# Design review: a minibinder against a bacterial DUF1801 domain-containing protein

The binder covers a face of this bacterial DUF1801 domain-containing protein built from strands and their connecting loops, where aromatic and small nonpolar side chains lie among arginines, lysines and exposed backbone. Every structure and binding outcome here is computed, not measured.

Target sequence: MPDAEAQLDGFLAKFEPEVAGQARSLLARMRARIAGAQVLVYDNYNALAIGFGPSDKAGAAVLSLAVFPRWVTLCFLQGKGLPDPAGLLKGAGSRVRHIRLDPPERLDMPEVQALISEAMARAEPPFDPAAPQRLIVKSVSAKQRPRRPRRPGG

Starting binder, 73 residues: DEDEEYSFEYKGEDGSKLWVVFVSSKEALEEIEEIFEKIDDPKEIEEKLIELFDKYADEEDIQTVDYELDKEE

Predicted structure:
């Protein structure tokens, strides 16, 4: 929907230009990577999250970009058990694993791309590559943490 | 030593949210572990975690993200 795209652009604009640019580039890459993805956006108290799944159900999402004031993290929302021979996945939870995309070019690593492919292959329901991509703003919190760091740079 | 990152998740007390918490300091991690060690009640755990997230809001030692879950009602 055009309104949802404009909303997301506004959410990203709250971040410093560098990380906002990284997030926009990573989002575009993920949308191109995942034909038929339903893109689920949460502009919540703690962070901006952009999920990718086969449907509009939050529980079906398999990947997300979590946008923080200084970096973007790739989350594997069903990440426990993914084959990870390079040992890139981090996390101690029962499902979620993550890879910090700092620098954002870490997305290009063949090992990261293989993890994304496997996560997509395990999606339930499966992705429909013929489905139109939809961008859906699932929530916008009235109060939010600052999206810009108090201590610039680092 | 280099930045160590940990993450974990939990569902909110009514099952309506999935929280993913990223921790990048040993001090913050120990406080989170203490909460889970000492408290079994999910409502009390959530309350203590929110207090801790607010304590570390400006320090970047804890970053969190949450997703609304679709309820089966």
């Amino acid at each position: 929907m055009p309104d949802a795209e404009a909303q997301l652009d506004g959410f990203l604009a709250k971040f410093e230009p560098e990380v906002a640019g990284q997030a926009r580039s990573l989002l575009a890459r993920m949308r191109a990577r995942i034909a038929g993805a339903q893109v689920l956006v949460y502009d919540n108290y703690n962070a901006l999250a952009i999920g990718f799944g086969p449907s509009d159900k939050a529980g079906a999402a398999v990947l997300s970009l979590a946008v923080f004031p200084r970096w973007v993290t790739l989350c594997f929302l069903q990440g426990k058990g993914l084959p990870d021979p390079a040992g890139l996945l981090k996390g101690a939870g029962s499902r979620v694993r993550h890879i910090r995309l700092d620098p954002p070019e870490r997305l290009d690593m063949p090992e990261v791309q293989a993890l994304i492919s496997e996560a997509m292959a395990r999606a339930e329901p499966p992705f429909d590559p013929a489905a139109p991509q939809r961008l859906i703003v699932k929530s916008v919190s009235a109060k939010q943490r600052p999206r810009r760091p108090r201590r610039p740079g680092g | 030593d280099e930045d160590e990152e940990y993450s974990f998740e939990y569902k909110g007390e009514d099952g309506s949210k999935l929280w993913v918490v990223f921790v990048s300091s040993k001090e913050a991690l120990e406080e989170i572990e203490e909460i889970f060690e000492k408290i079994d009640d999910p409502k009390e755990i959530e309350e203590k975690l929110i207090e801790l997230f607010d304590k570390y809001a400006d320090e970047e030692d804890i970053q969190t993200v949450d997703y609304e879950l679709d309820k089966e009602e």

The binder's first strand runs along the target's Ala92 to Val96 loop, its second rests on the target's sheet, and its third follows the target's Tyr42 to Ala49 stretch. Swaps are always in the binder, and the residues it contacts are the target's. Each variant is built on the incumbent, the best design so far.

## Lysine 11 to proline, glutamate 60 to isoleucine, tyrosine 67 to glutamate, glutamate 68 to tyrosine

Lys11 has no steady partner, and Glu60 forms a salt bridge with target Arg70. Tyr67 nestles among target Tyr42, Ala49 and Leu77 and hydrogen-bonds to target Ser64, while Glu68 leans on Tyr42. Consider these swaps together: relative to the incumbent, predicted affinity is lowered. No reliable pose emerges. A charge in Tyr67's largely nonpolar site and a proline in a strand are both plausible causes.

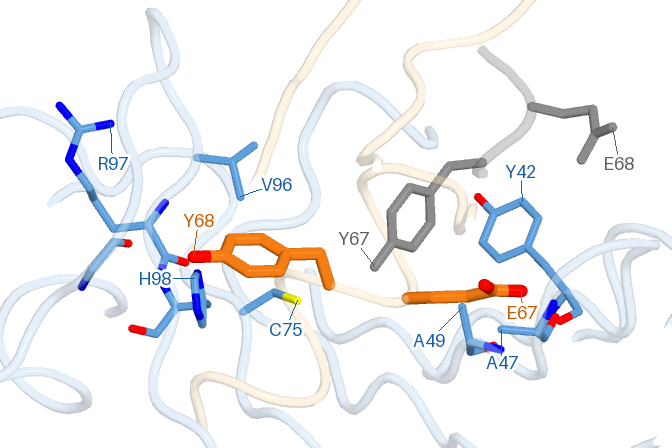
Tyrosine 67 to glutamate and glutamate 68 to tyrosine, overlaid on the earlier pose near target Tyr42 and Ala49, with old side chains gray, new ones orange and target residues blue. These views use one predicted model apiece and draw its polar contacts as dashes; the discussion ignores those that don't recur across predictions.

## Phenylalanine 53 to histidine, glutamate 60 to aspartate, glutamine 63 to asparagine, aspartate 66 to serine

Phe53, in the second helix, grazes target Arg145, and Glu60 pairs with Arg70. In the third strand, Gln63 rests on Phe68 and Trp71, and Asp66 hydrogen-bonds to Asn44. Judged against the incumbent, this set confers improved predicted binding and is carried forward. His53 and Asn63 hydrogen-bond to Arg145, Asp60 bridges both arginines, and Ser66 keeps the backbone bond to Asn44. Polar partners for Arg145 probably help, though no single swap can take the credit.

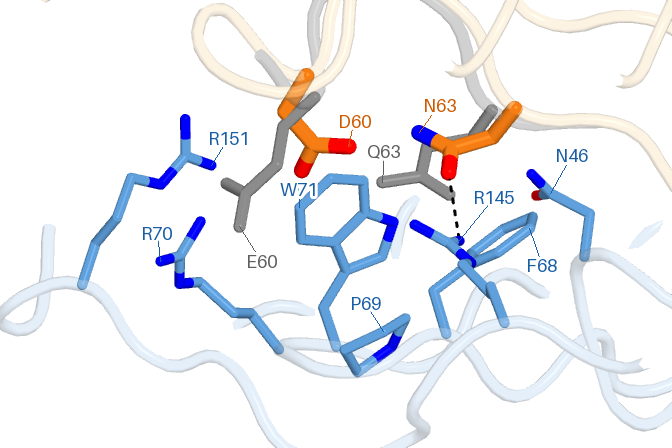
Glutamate 60 to aspartate and glutamine 63 to asparagine, with target Phe68, Arg70, Trp71 and Arg145.

## Serine 7 to proline, asparagine 63 to histidine, serine 66 to glutamate

Ser7 pairs backbone to backbone with target Ala92 and hydrogen-bonds to His98. Asn63 touches Phe68 and Arg145, and Ser66 bonds to Asn44. Computationally, this binder compares unfavorably with the incumbent. Its placement is uncertain, but proline lacks an amide hydrogen and may disrupt the strand pairing.

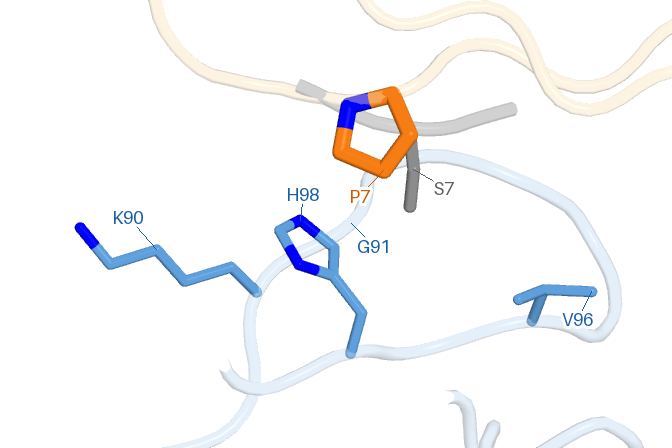
Serine 7 to proline, near target Gly91, Val96 and His98.

## Serine 7 to isoleucine, asparagine 63 to glutamate, serine 66 to tyrosine

The same small polar residues hold target Ala92, His98, Phe68, Arg145 and Asn44. In silico, the variant's affinity declines sharply relative to the incumbent. No dependable pose is found. Isoleucine, like proline, lacks the hydroxyl that suits His98, though the other enlarged side chains may also interfere.

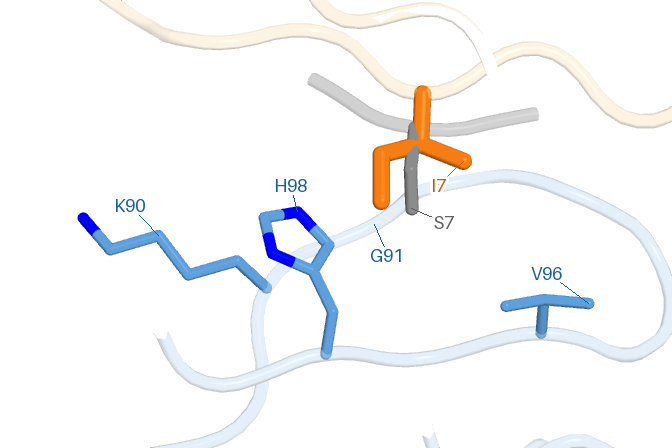
Serine 7 to isoleucine, near target Lys90, Val96 and His98.

## Isoleucine 62 to asparagine, threonine 64 to serine, serine 66 to asparagine

Along the third strand, Ile62 brushes target Asn46, while Thr64 and Ser66 make backbone bonds to Asn46 and Asn44. Set against the incumbent, this variant is a weaker predicted binder. The complex is too uncertain for contacts to explain why, although asparagine is generally a poor strand former.

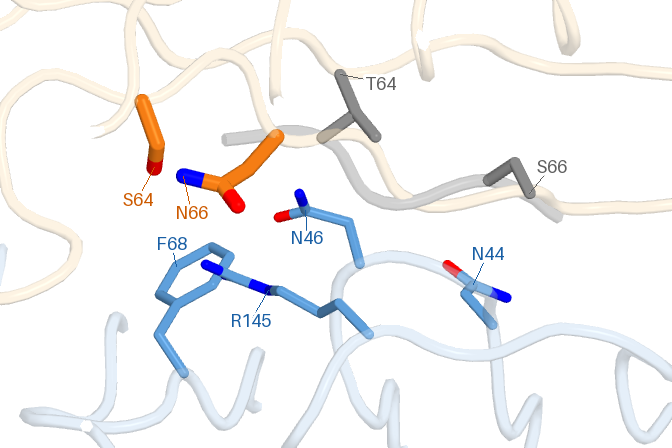
Serine 66 to asparagine and threonine 64 to serine, overlaid on the earlier pose beside target Asn44 and Asn46.

## Glutamate 9 to aspartate, glutamate 59 to tyrosine, serine 66 to isoleucine

Glu9 hydrogen-bonds to the backbone of target Ser94, Arg95 and Val96. Glu59, in a loop, has no steady partner, and Ser66 bonds to Asn44. With these swaps, predicted affinity is raised, and the variant becomes the incumbent. Asp9 and Ile66 preserve the backbone bonds, while Tyr59 lies against Pro69, Arg145, Pro146 and Pro149 and bonds to the Pro146 backbone. Aromatic rings pack well on prolines, making this patch a likely contributor.

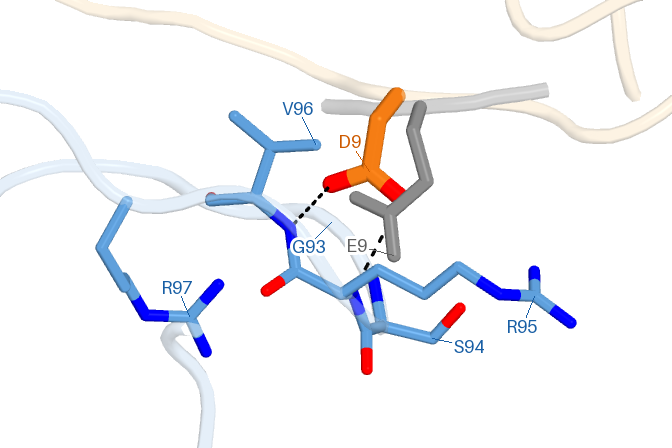
Glutamate 9 to aspartate, beside the target loop from Gly93 to Arg97.

## Valine 20 to alanine, phenylalanine 22 to tyrosine, alanine 57 to lysine, tyrosine 59 to leucine

In the second strand, Val20 covers target Val96, and Phe22 sits on Phe68, Cys75 and His98. Ala57 makes a backbone bond to Arg145, and Tyr59 occupies the proline patch. These swaps confer greatly diminished predicted binding against the incumbent. Tyr22 keeps its neighbors, but Ala20 scarcely reaches Val96, and Lys57 and Leu59 hold nothing steadily. Lost packing at both sites probably matters.

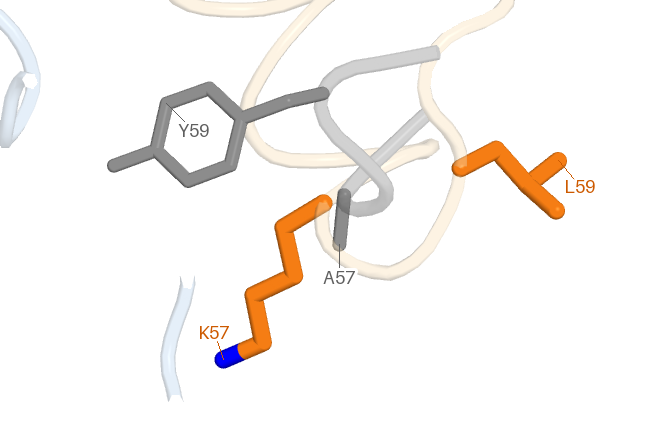
Tyrosine 59 to leucine and alanine 57 to lysine, with the old binder overlaid on the new pose and no target residue near enough to draw.

## Aspartate 60 to glutamate, asparagine 63 to serine, glutamate 68 to tyrosine

Asp60 engages target Arg70 and Trp71. Asn63 now hydrogen-bonds to Asn46 beside Phe68, and Glu68 touches Ser139. Computationally, this binder compares very unfavorably with the incumbent. Glu60 keeps the salt bridge but leaves Trp71, Ser63 loses the hydrogen bond, and Tyr68 adds packing on Tyr42. The binder's Ala57 also releases Arg145. These losses may outweigh the added ring contact.

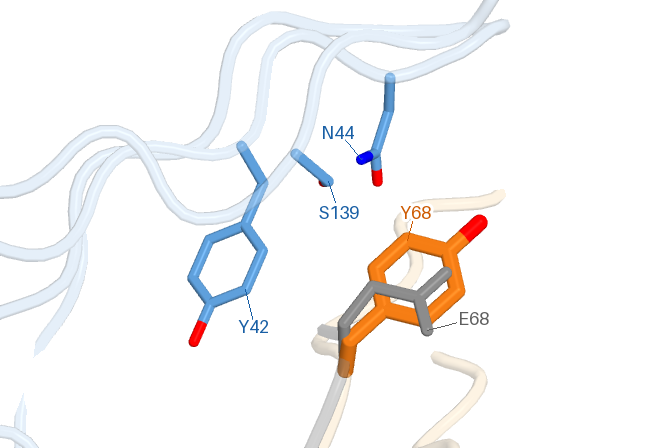
Glutamate 68 to tyrosine, with target Tyr42, Asn44 and Ser139.

## Aspartate 9 to serine, phenylalanine 22 to lysine, histidine 53 to lysine

Asp9 grips the target's Ser94 to Val96 backbone, Phe22 covers Phe68 and Cys75, and His53 touches Tyr45 and bonds to Arg145. In silico, affinity falls far below the incumbent's. No convincing pose forms. Lysine plausibly suits neither the nonpolar patch nor the neighborhood of an arginine.

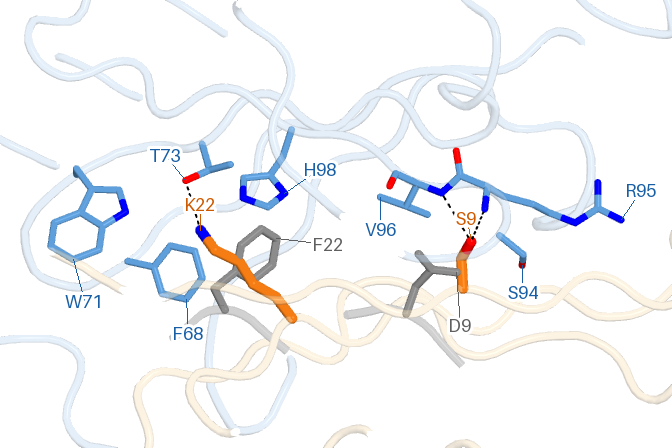
Aspartate 9 to serine and phenylalanine 22 to lysine, with target Phe68, Ser94, Arg95, Val96 and His98.

## Phenylalanine 22 to methionine, tyrosine 59 to histidine, aspartate 60 to tryptophan

Phe22 lies on the target's sheet, Tyr59 on its prolines, and Asp60 against Arg70. The variant is a weaker modelled binder than the incumbent. Met22 trades Cys75 for Thr73, His59 finds no stable partner, and Trp60 packs against Pro69, Arg70 and Pro149. That packing seems insufficient to replace the salt bridge and the tyrosine's contacts.

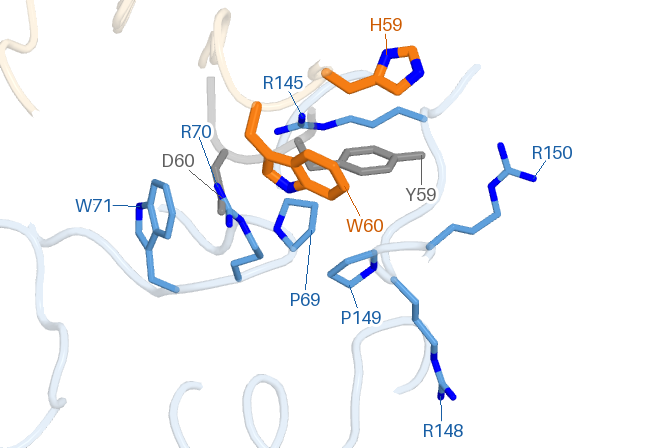
Aspartate 60 to tryptophan and tyrosine 59 to histidine, with target Pro69, Arg70, Arg145 and Pro149.

## Phenylalanine 8 to tyrosine, aspartate 9 to glycine, histidine 53 to leucine

Phe8 rests on target Ala92 and Gly93, Asp9 bonds to the adjoining backbone, and His53 meets Tyr45 and Arg145. Taken together, the swaps lower predicted affinity steeply from the incumbent's. Leu53 still engages both partners, but Tyr8 and Gly9 only skim the loop. Removing the carboxylate that holds this loop is the likeliest cause.

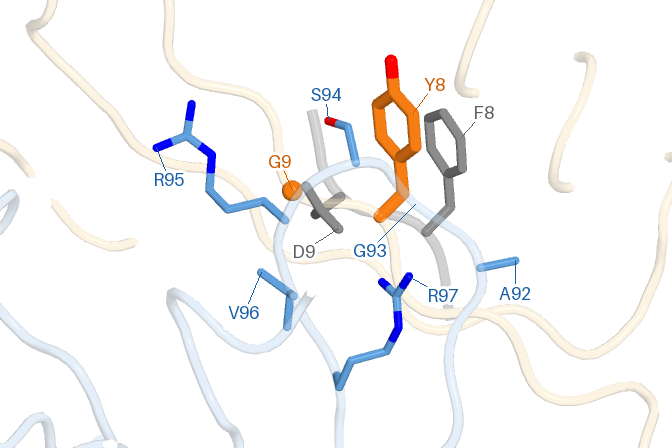
Aspartate 9 to glycine and phenylalanine 8 to tyrosine, along target Ala92 to Arg97.

## Aspartate 9 to glutamate, tyrosine 59 to glutamate, aspartate 60 to leucine

These residues hold the target's Ser94 loop, proline patch and Arg70, respectively. Against the incumbent, the set confers much poorer predicted binding. No pose is trustworthy. Earlier incumbents accommodate both Glu9 and Glu59, so suspicion falls on losing the ring at 59 and the acid at 60 together.

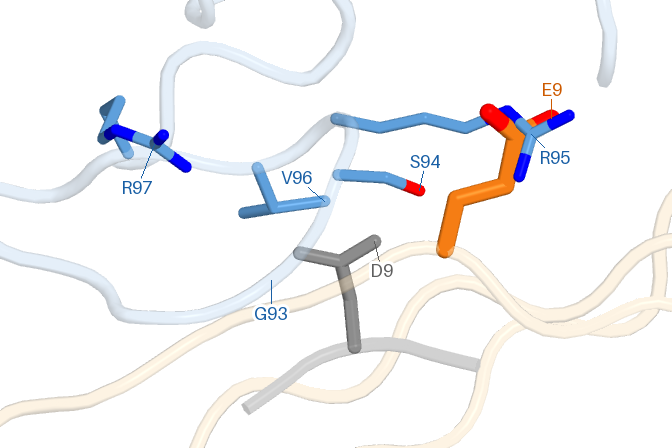
Aspartate 9 to glutamate, overlaid on the earlier pose beside target Ser94, Arg95 and Val96.

## Asparagine 63 to serine, isoleucine 66 to glutamate, tyrosine 67 to phenylalanine, glutamate 68 to tyrosine

Asn63, Ile66 and Tyr67 hydrogen-bond to target Asn46, Asn44 and Ser64, respectively, and Glu68 touches Ser139. Computationally, the binder compares very poorly with the incumbent. Its position is unresolved. Phenylalanine cannot supply the tyrosine's hydroxyl, but the other swaps all recur from unsuccessful variants, so blame is unclear.

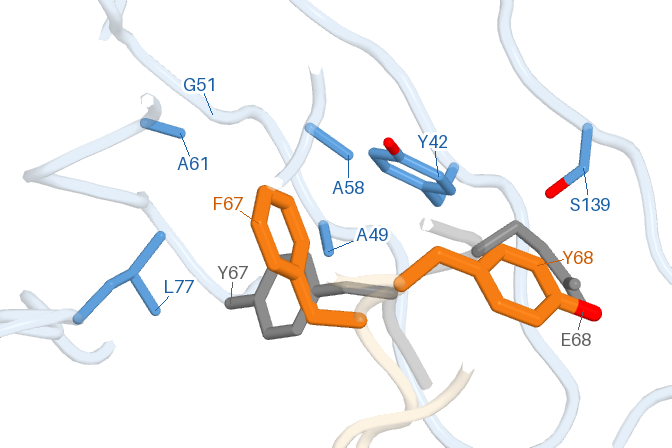
Tyrosine 67 to phenylalanine and glutamate 68 to tyrosine, with target Tyr42, Ala49, Leu77 and Ser139.

## Glutamate 2 to serine, glutamate 5 to leucine, glutamate 68 to lysine

Glu2 has no steady partner, Glu5 pairs with target Lys90 and touches Arg100, and Glu68 meets Ser139. In silico, affinity declines markedly relative to the incumbent. Ser2 and Leu5 make no lasting contact, Lys68 shifts to Tyr42, and the binder's Phe8 leaves its loop. Shedding negative charge probably hurts against this basic surface.

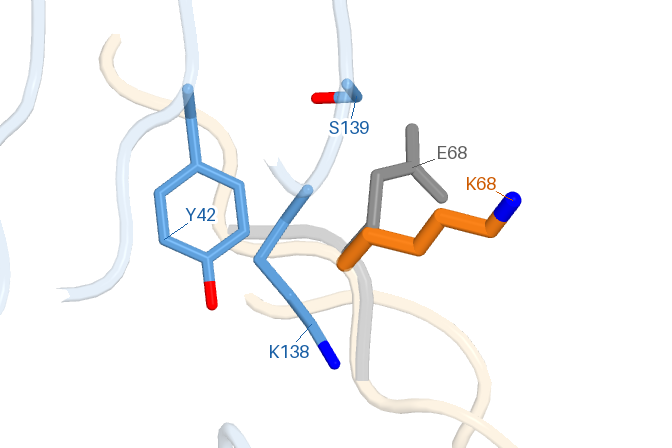
Glutamate 68 to lysine, with target Tyr42, Lys138 and Ser139.

## Leucine 18 to isoleucine, valine 20 to alanine, leucine 69 to lysine

Leu18 brushes target Arg95 and Val96, Val20 covers Val96, and Leu69 rests on Ala58. This variant is a far weaker predicted binder than the incumbent. No credible pose results. Alanine may again leave Val96 poorly covered, while lysine puts a charge at a nonpolar contact.

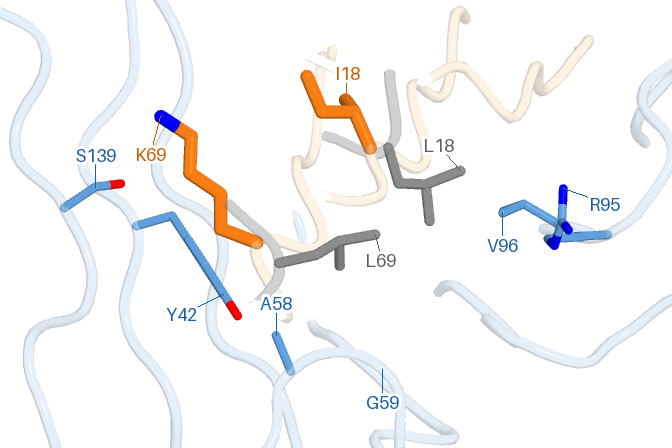
Leucine 69 to lysine and leucine 18 to isoleucine, overlaid on the earlier pose near target Ala58, Arg95 and Val96.

## Glutamate 5 to aspartate, phenylalanine 8 to tyrosine, threonine 64 to serine

Glu5 engages target Lys90 and Arg100, Phe8 covers Ala92 and Gly93, and Thr64 now only grazes Asn44, Asn46 and Ala47. With these swaps, predicted affinity is raised, and the variant replaces the incumbent. Asp5 hydrogen-bonds to His98, Tyr8 keeps the loop packing, and Ser64 makes a backbone bond to Asn46. The new bonds may explain the gain. Tyr8 and Ser64 each appear in an earlier losing variant, a reminder that a swap can be masked by its companions.

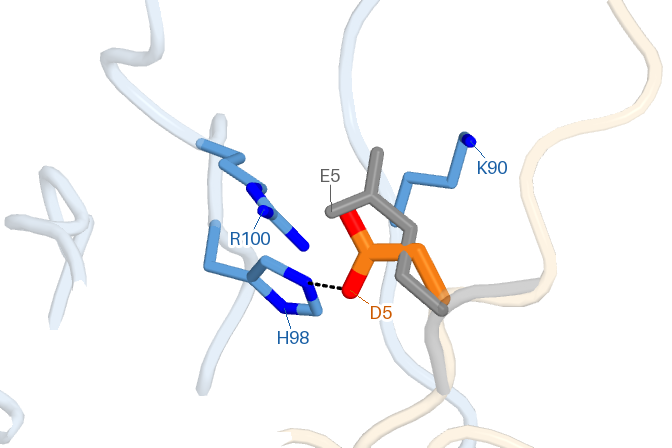
Glutamate 5 to aspartate, with target Lys90, His98 and Arg100.

## Aspartate 3 to asparagine, aspartate 54 to asparagine, valine 65 to isoleucine

Neither aspartate has a steady partner, and Val65 touches target Phe68. Judged against the incumbent, the set confers essentially no change in predicted binding, and the incumbent stays. The asparagines remain unengaged, and Ile65 also reaches Ala49 and Ala66. The binder's Ala57 loses its bond to Arg145, perhaps offsetting that packing.

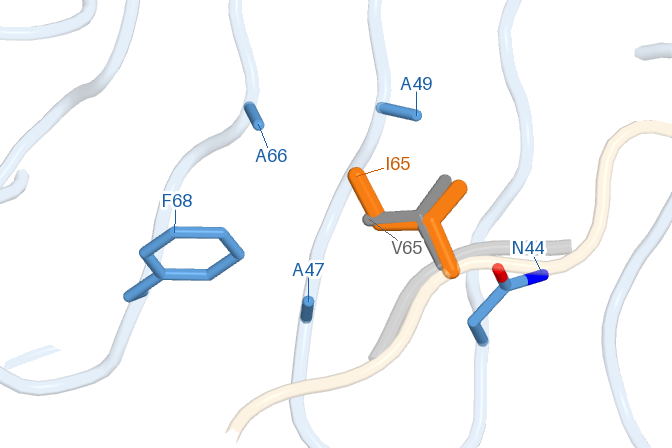
Valine 65 to isoleucine, with target Ala49, Ala66 and Phe68.

## The final design

The best design keeps three sets of swaps: His53, Asp60 and Asn63; then Asp9, Tyr59 and Ile66; then Asp5, Tyr8 and Ser64. It is predicted to bind far better than the start, with a confidently modelled interface.

Final sequence: DEDEDYSYDYKGEDGSKLWVVFVSSKEALEEIEEIFEKIDDPKEIEEKLIELHDKYADYDDINSVIYELDKEE

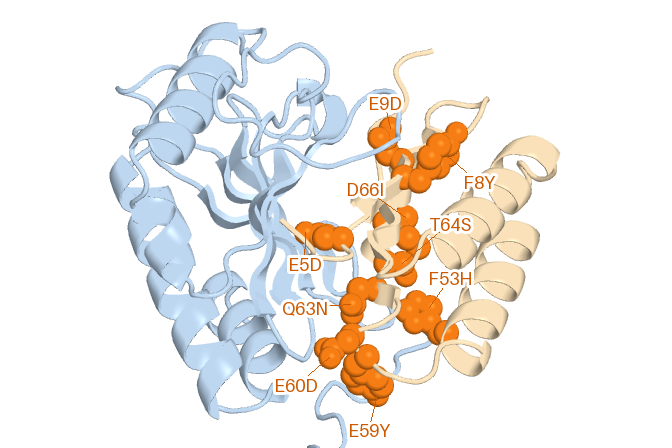
The final complex, with the target pale blue, the binder pale orange and side chains that differ from the start as orange spheres.

## What this target wants

Since swaps always come in groups, individual preferences are inferences. Along the binder's first strand and the loop before it, the predictions favor Asp5 and Ser7 facing target His98, an aromatic ring at 8, and an acid at 9 for the backbone around target Arg95. They favor nonpolar Val20 and Phe22 over target Val96, Phe68 and Cys75.

Near the target's tail, they favor His53 beside Arg145, Tyr59 on the prolines, and Asp60 against Arg70. In the binder's third strand, they favor Asn63, backbone bonds from 64 and 66 to target Asn46 and Asn44, valine or isoleucine at 65, and Tyr67 bonded to target Ser64.

The predictions argue against prolines in the first strand, shrinking binder positions 9 or 20, replacing Tyr59, Tyr67 or Glu68, removing the acids at 5 or 60, and adding lysines against this already basic surface.